# A helical minibinder for the strands and loops of a phage head-tail adapter protein

This site on the phage head-tail adapter protein posed a problem of mixed chemistry. Its strands offered tyrosine, leucine and alanine side chains, but among them and in the adjoining loops lay arginines, an aspartate and polar backbone groups. A helix spends most of its own backbone hydrogen bonds internally, so a helical binder had to meet both kinds of surface with side chains.

All structures and effects on binding described here were predicted by a model, and none should be taken as an experimental result.

Target sequence: MRYKLFYLETEVPTGQKDQLGNDIMKKVLSATAYAGRFTEWTAEDVNLYGRDLTSSTRKMLCNRITPKQAKDAVRVKIDGKYYQIKSVKDLGRWRLLILNGYRL

Starting binder, 78 residues: GPLASPQEVEEIIRLLRKFVRAFRQDNPNLSPATVAAMERVVESATRQLRAGLTEDEAEEVEEAAIDAVYQDLDAALQ

Predicted complex (target, then binder):
Amino acid sequence: MRYKLFYLETEVPTGQKDQLGNDIMKKVLSATAYAGRFTEWTAEDVNLYGRDLTSSTRKMLCNRITPKQAKDAVRVKIDGKYYQIKSVKDLGRWRLLILNGYRL
Amino acid sequence: GPLASPQEVEEIIRLLRKFVRAFRQDNPNLSPATVAAMERVVESATRQLRAGLTEDEAEEVEEAAIDAVYQDLDAALQ
Repeated sequence: MRYKLFYLETEVPTGQKDQLGNDIMKKVLSATAYAGRFTEWTAEDVNLYGRDLTSSTRKMLCNRITPKQAKDAVRVKIDGKYYQIKSVKDLGRWRLLILNGYRL
Repeated sequence: GPLASPQEVEEIIRLLRKFVRAFRQDNPNLSPATVAAMERVVESATRQLRAGLTEDEAEEVEEAAIDAVYQDLDAALQ
């Protein structure tokens, strides 16, 4: 349990296009820090989502990032280290970020 | 409930100071009044934590302090 300070890495268009007319994307780290509230997978969660997902990931809640930011998010940076965002769920007030490989 | 350990208390205080430091670094134009308000939140939380709280009470103080510092930031950025 505990809050951790994190920065959000998102993909944004550079403003340039490739030869097929697709936006060339870049990764940018958020200018502001966010508070992430780590929660544990419950037994009910394990039954619903399976042991593979729940044993290899961690849940983190944040109410300070927008749904748009969460949708474009690719990694979080915690204590200088990057962790992939496997998925994001929009719980209304909260965004639930499911992170690969983070251990408390 | 069980009392928060001294190590847990100091970890929470370090986290709260880390947030205020990060907000100042990320927002260098924050007024001295805003910074002082954020620092006052951390000081109040520090005193409460060191008074011998249970783990649950310490968690409540931590959450309330984070929320209060965000409120100060939100008000400053409007």

The binder faced the target with helices 1 and 3. Each variant was made from, and compared with, the best design at that point, called the parent sequence. All changes were in the binder.

## The aromatic residues around target A35

F19V, in helix 1, was predicted to be damaging. The phenylalanine had rested against target L5, Y34 and A35, and with valine the model found no reliable placement for the binder. A short, branched side chain probably could not cover the surface that the ring had reached.

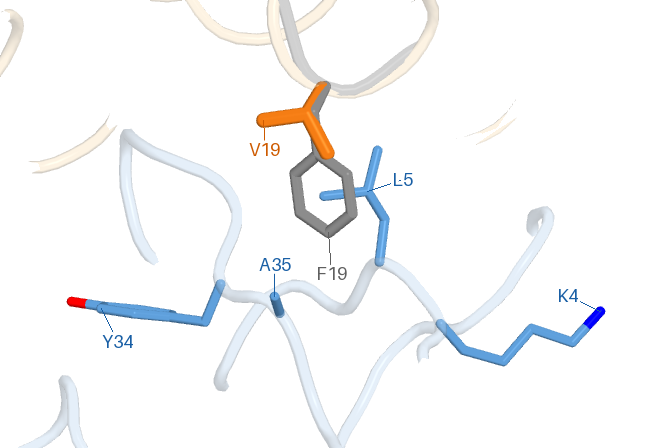
F19V beside target K4, L5, Y34 and A35, with the old side chain in gray, the new one in orange and target residues in blue. Only one of the repeated predictions is pictured each time, with dashes for its possible hydrogen bonds; only those that persist from model to model count as bonds in the text.

The variant combining F19R with E62M was less likely to bind, by the model. It put a charge where F19 had met nonpolar groups, and also replaced a helix 3 glutamate that lay against target Y3. Its pose was uncertain. Loss of the ring would fit both variants at position 19, although E62M may have contributed here.

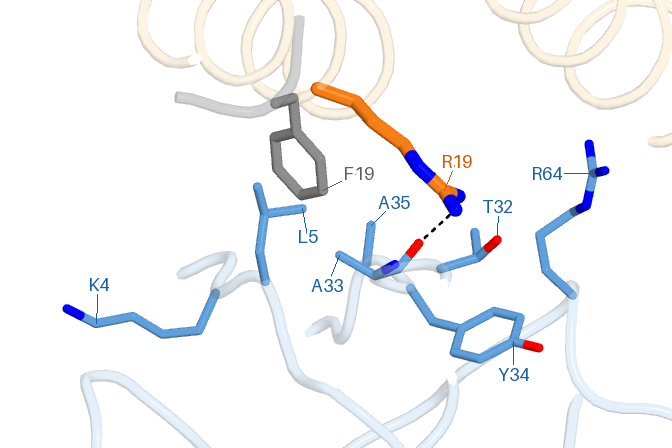
F19R among target K4, L5, T32, A33, Y34, A35 and R64.

In helix 3, Y70I was predicted to be damaging. The tyrosine had hydrogen-bonded to the backbone of target A33 and A35 while leaning on R64. Isoleucine has neither the hydroxyl nor the flat ring, which may be why this variant had no well-defined binding mode.

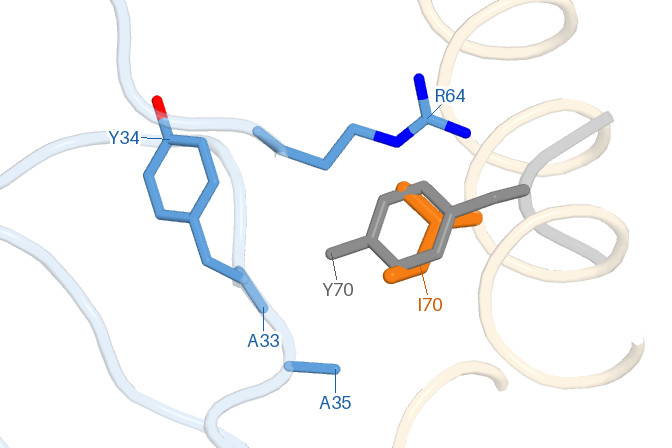
Y70I with target A33, Y34, A35 and R64.

## The polar side chains of helix 1

K18V made the binder less likely to bind, by the model. The lysine had formed a salt bridge with D79 in a target loop, and the variant could not be placed with confidence. Losing that charge pair was the simplest explanation, though valine is also a poorer helix former.

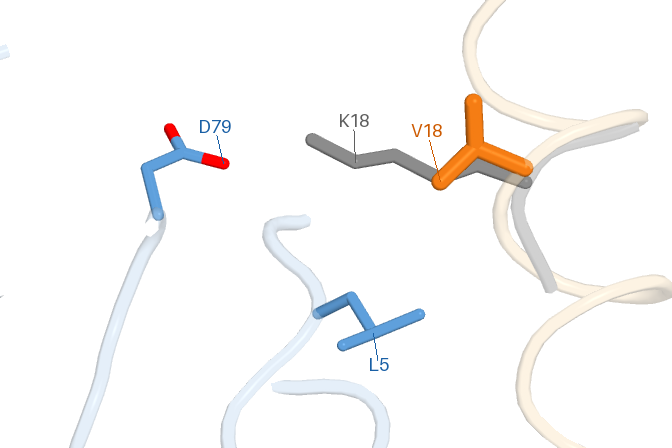
K18V near target L5 and D79, with the variant laid onto the parent's pose.

D26I was predicted to be damaging. Near the end of helix 1, the aspartate had hydrogen-bonded to target Y7 and the backbone of A33, while nestling against Y7, A31 and T32. No dependable pose emerged with isoleucine, whose side chain cannot make such bonds.

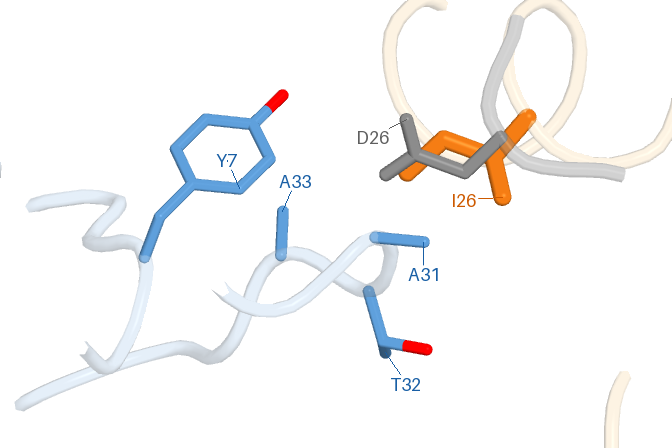
D26I beside target Y7, A31, T32 and A33.

With D26L, the design was also less likely to bind, by the model, and its placement was unresolved. Leucine suits a helix better than isoleucine does, so the shared problem was more plausibly the missing hydrogen bonds to target Y7 and A33, or the added bulk.

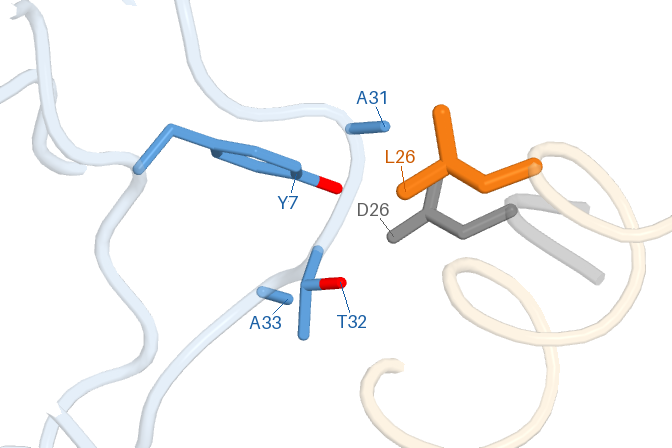
D26L beside target Y7, A31, T32 and A33.

Together, E8D and D26W were predicted to be damaging. Binder E8 had made no lasting contact with the target, whereas tryptophan put a large ring in place of the hydrogen-bonding D26. The model settled on no clear pose. Position 26 was the likelier cause, given the other replacements there, but the changes were not separated.

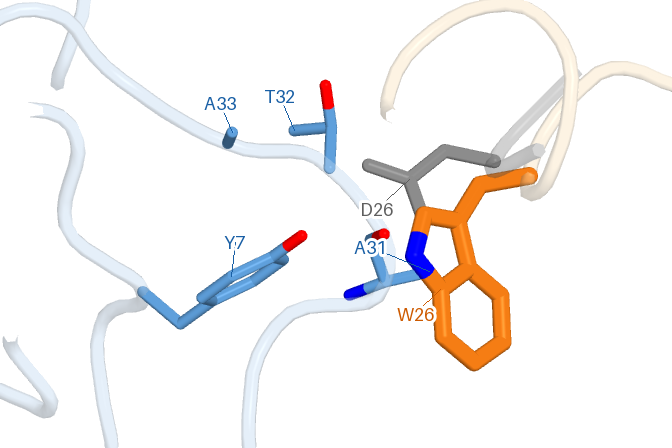
D26W with target Y7, A31, T32 and A33.

## The glutamates of helices 1 and 3

E59S, in helix 3, was predicted to be tolerated, leaving the design about level with the parent sequence. Neither glutamate nor serine held a steady contact with the target in this background. The change was not carried forward.

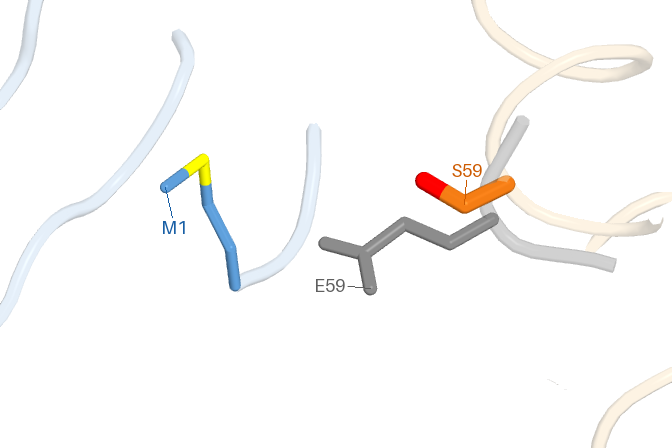
E59S near target M1.

One turn along, E63I left the binder less likely to bind, by the model. This glutamate had lain against target Y3 and paired with R37. The variant's contacts could not be established, but removing an acid beside an arginine-rich surface was a plausible cost.

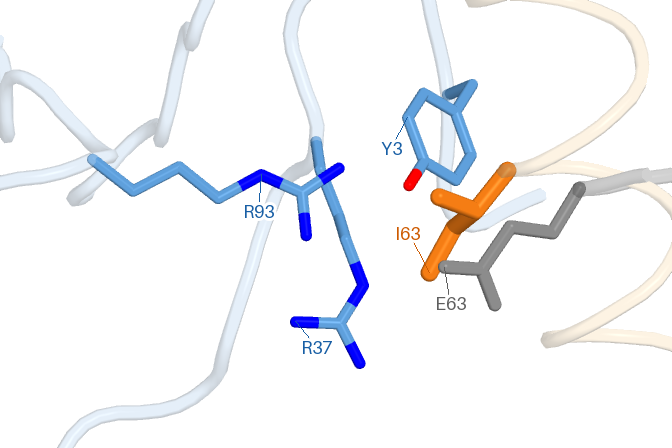
E63I with target Y3, R37 and R93.

E8S was predicted to be tolerated, with no clear gain or loss. That fitted a glutamate with no regular partner on the target, although the variant's pose was uncertain, which left some doubt. The starting design remained the parent sequence.

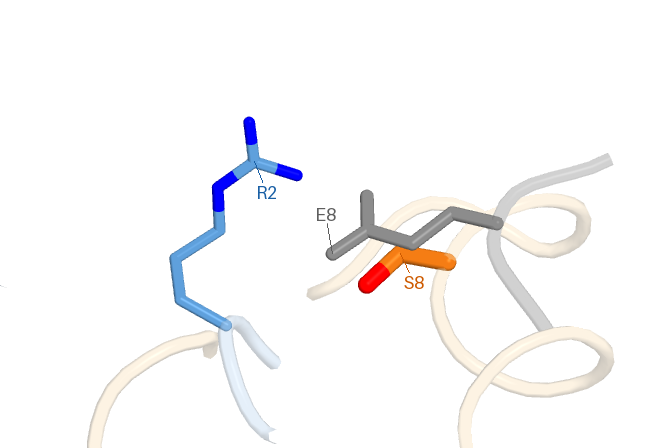
E8S near target R2.

## The surface around target Y3

L15F, in helix 1, made the design far more likely to bind, by the model. Leucine had reached only target Y3, whereas phenylalanine spread across Y3, K4, L5 and A35, adjoining the patch covered by binder F19. On helix 3, E63 and D67 also gained salt bridges with target R93. The larger ring probably filled out the nonpolar center and helped seat both helices. This variant became the parent sequence.

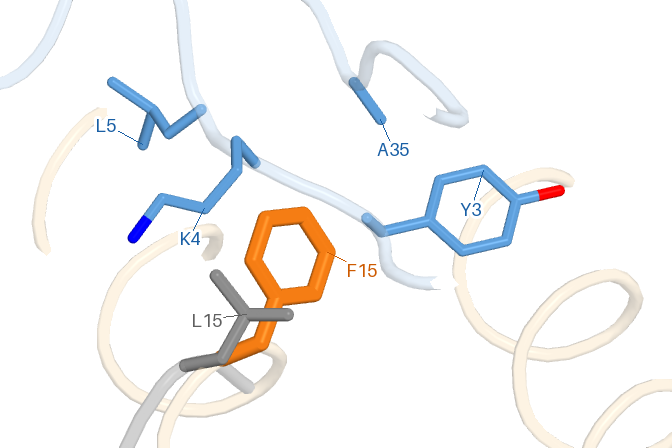
L15F against target Y3, K4, L5 and A35.

The pair E63Q and I66F was predicted to be severely damaging. In the parent sequence, E63 had paired with target R93, and I66 had fitted against Y3 and A35. The variant had no trustworthy pose. Glutamine removed a charge and phenylalanine may have crowded the center, so either or both could have been responsible.

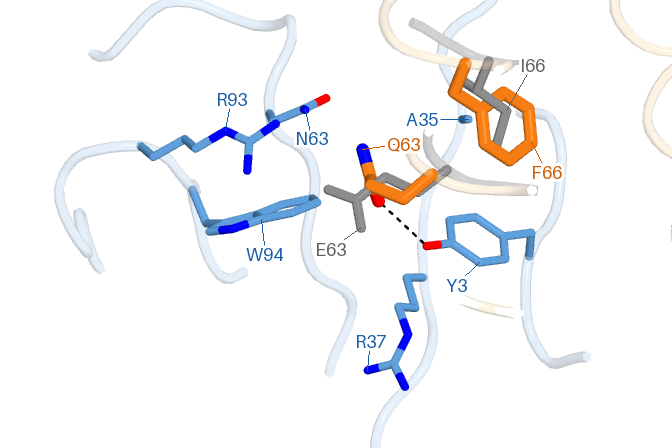
E63Q and I66F among target Y3, A35, R37, N63, R93 and W94.

The F15I variant was far less likely to bind, by the model. It gave up the ring that had spanned target Y3, K4, L5 and A35, and could no longer be placed reliably. Since leucine and isoleucine both fell well short of phenylalanine, this position appeared to need aromatic breadth as well as hydrophobicity. F15 stayed.

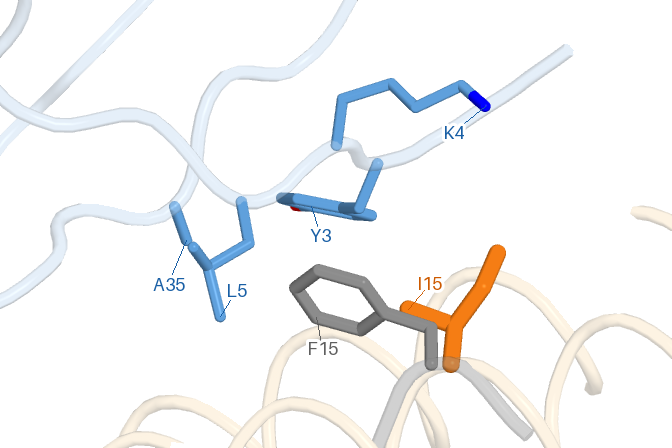
F15I against target Y3, K4, L5 and A35.

## The rim of the interface

N27H with Q71D was predicted to be advantageous. Neither original residue had engaged the target consistently. Now H27, in the loop after helix 1, hydrogen-bonded to target T32, and D71 in helix 3 formed a salt bridge with R64. Elsewhere, binder K18 came against target L5 and binder E63 against W94, while D26 gained a bond to the A33 backbone like that in the starting design. Either new polar contact might have explained the gain, and both changes entered the parent sequence.

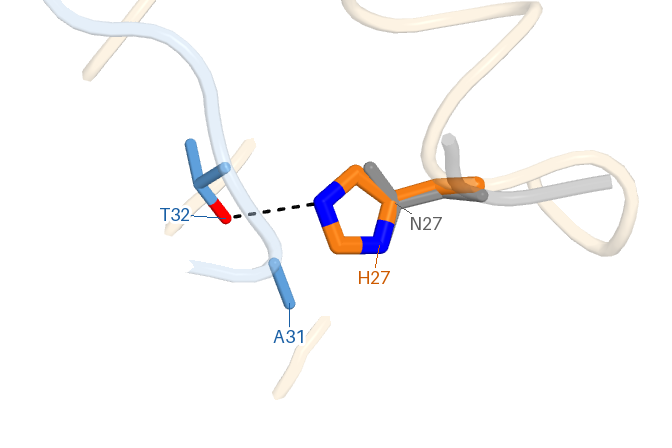
N27H beside target A31 and T32.

E11D and E59D, made together, were predicted to be tolerated, with little net effect. Binder E11 had lacked a steady partner, and D11 only grazed target R2. E59 had by now acquired a salt bridge with target R37, whereas the shorter D59 merely brushed M1. That bridge therefore seemed to add little, as is common for exposed charge pairs. Neither change was kept.

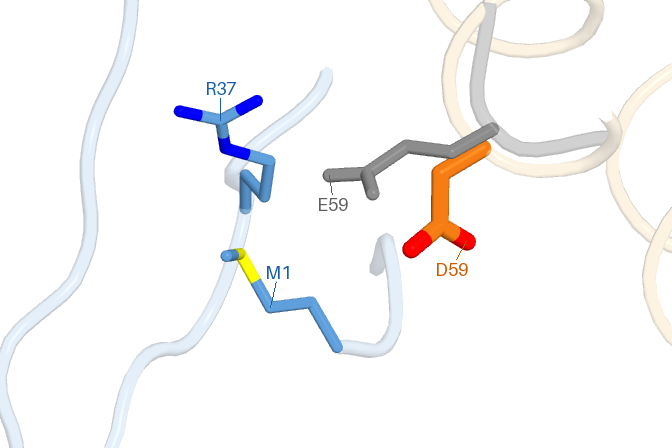
E59D with target M1 and R37.

L73F, in helix 3, gave a design that was more likely to bind, by the model, and it was carried forward. Leucine had made glancing contact with target T32, and phenylalanine only skimmed T32 and R64. Binder H27 gave up its hydrogen bond to T32 to lie against target A31 and bond to its backbone. The bond from D26 to the target A33 backbone was lost, as was one from the D67 backbone to target R64. These mixed shifts did not clearly explain the gain.

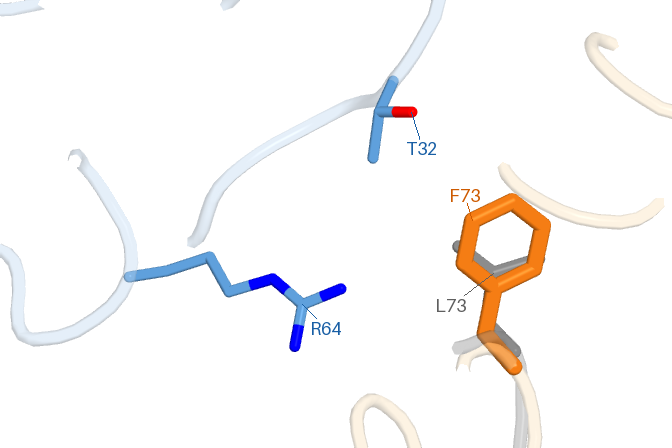
L73F near target T32 and R64.

## The whole interface

The best design carried L15F, N27H, Q71D and L73F. It was far more likely to bind than the starting design, by the model, and its interface was predicted with confidence.

Final binder sequence: GPLASPQEVEEIIRFLRKFVRAFRQDHPNLSPATVAAMERVVESATRQLRAGLTEDEAEEVEEAAIDAVYDDFDAALQ

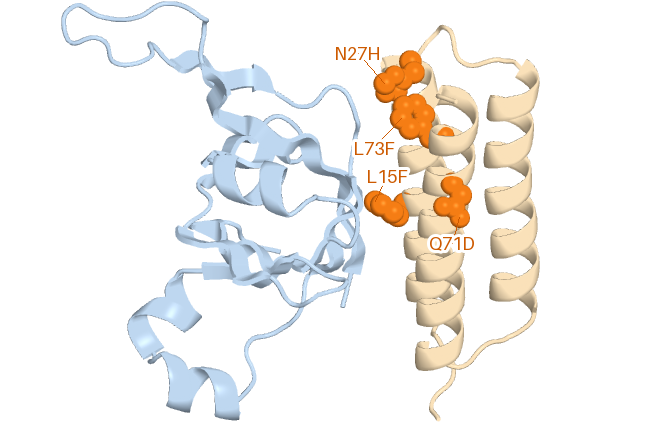
The final complex, with the target in pale blue, the binder in pale orange and the side chains that differ from the start as orange spheres.

The predictions favored an aromatic center on the target's strands. Binder F15 and F19 covered the surface formed by target Y3, K4, L5, Y34 and A35, flanked by binder A22 and I66, and the ring at position 15 brought the largest predicted gain. Position 70 was best served by tyrosine, which could both hydrogen-bond to the target backbone and lie against R64.

Around that center, the predictions favored matched polar side chains: lysine at 18 for target D79, aspartate at 26 for target Y7, and glutamate at 63 for the nearby arginines. Binder D67 and D74 paired with target R93 and R64, though neither was varied. At the rim, F73 was preferred to leucine, while H27 and D71 were supported only as a pair, and the D71 salt bridge was not among the final contacts. Positions 8, 11 and 59 accepted the small polar replacements in the variants that left the other positions alone, even though E11 and E59 paired with target R2 and R37 in the final model.

The predictions argued against aliphatic side chains in place of the rings at 15, 19 and 70, and against nonpolar ones at 18, 26 and 63. They also strongly disfavored neutralizing position 63 while enlarging position 66.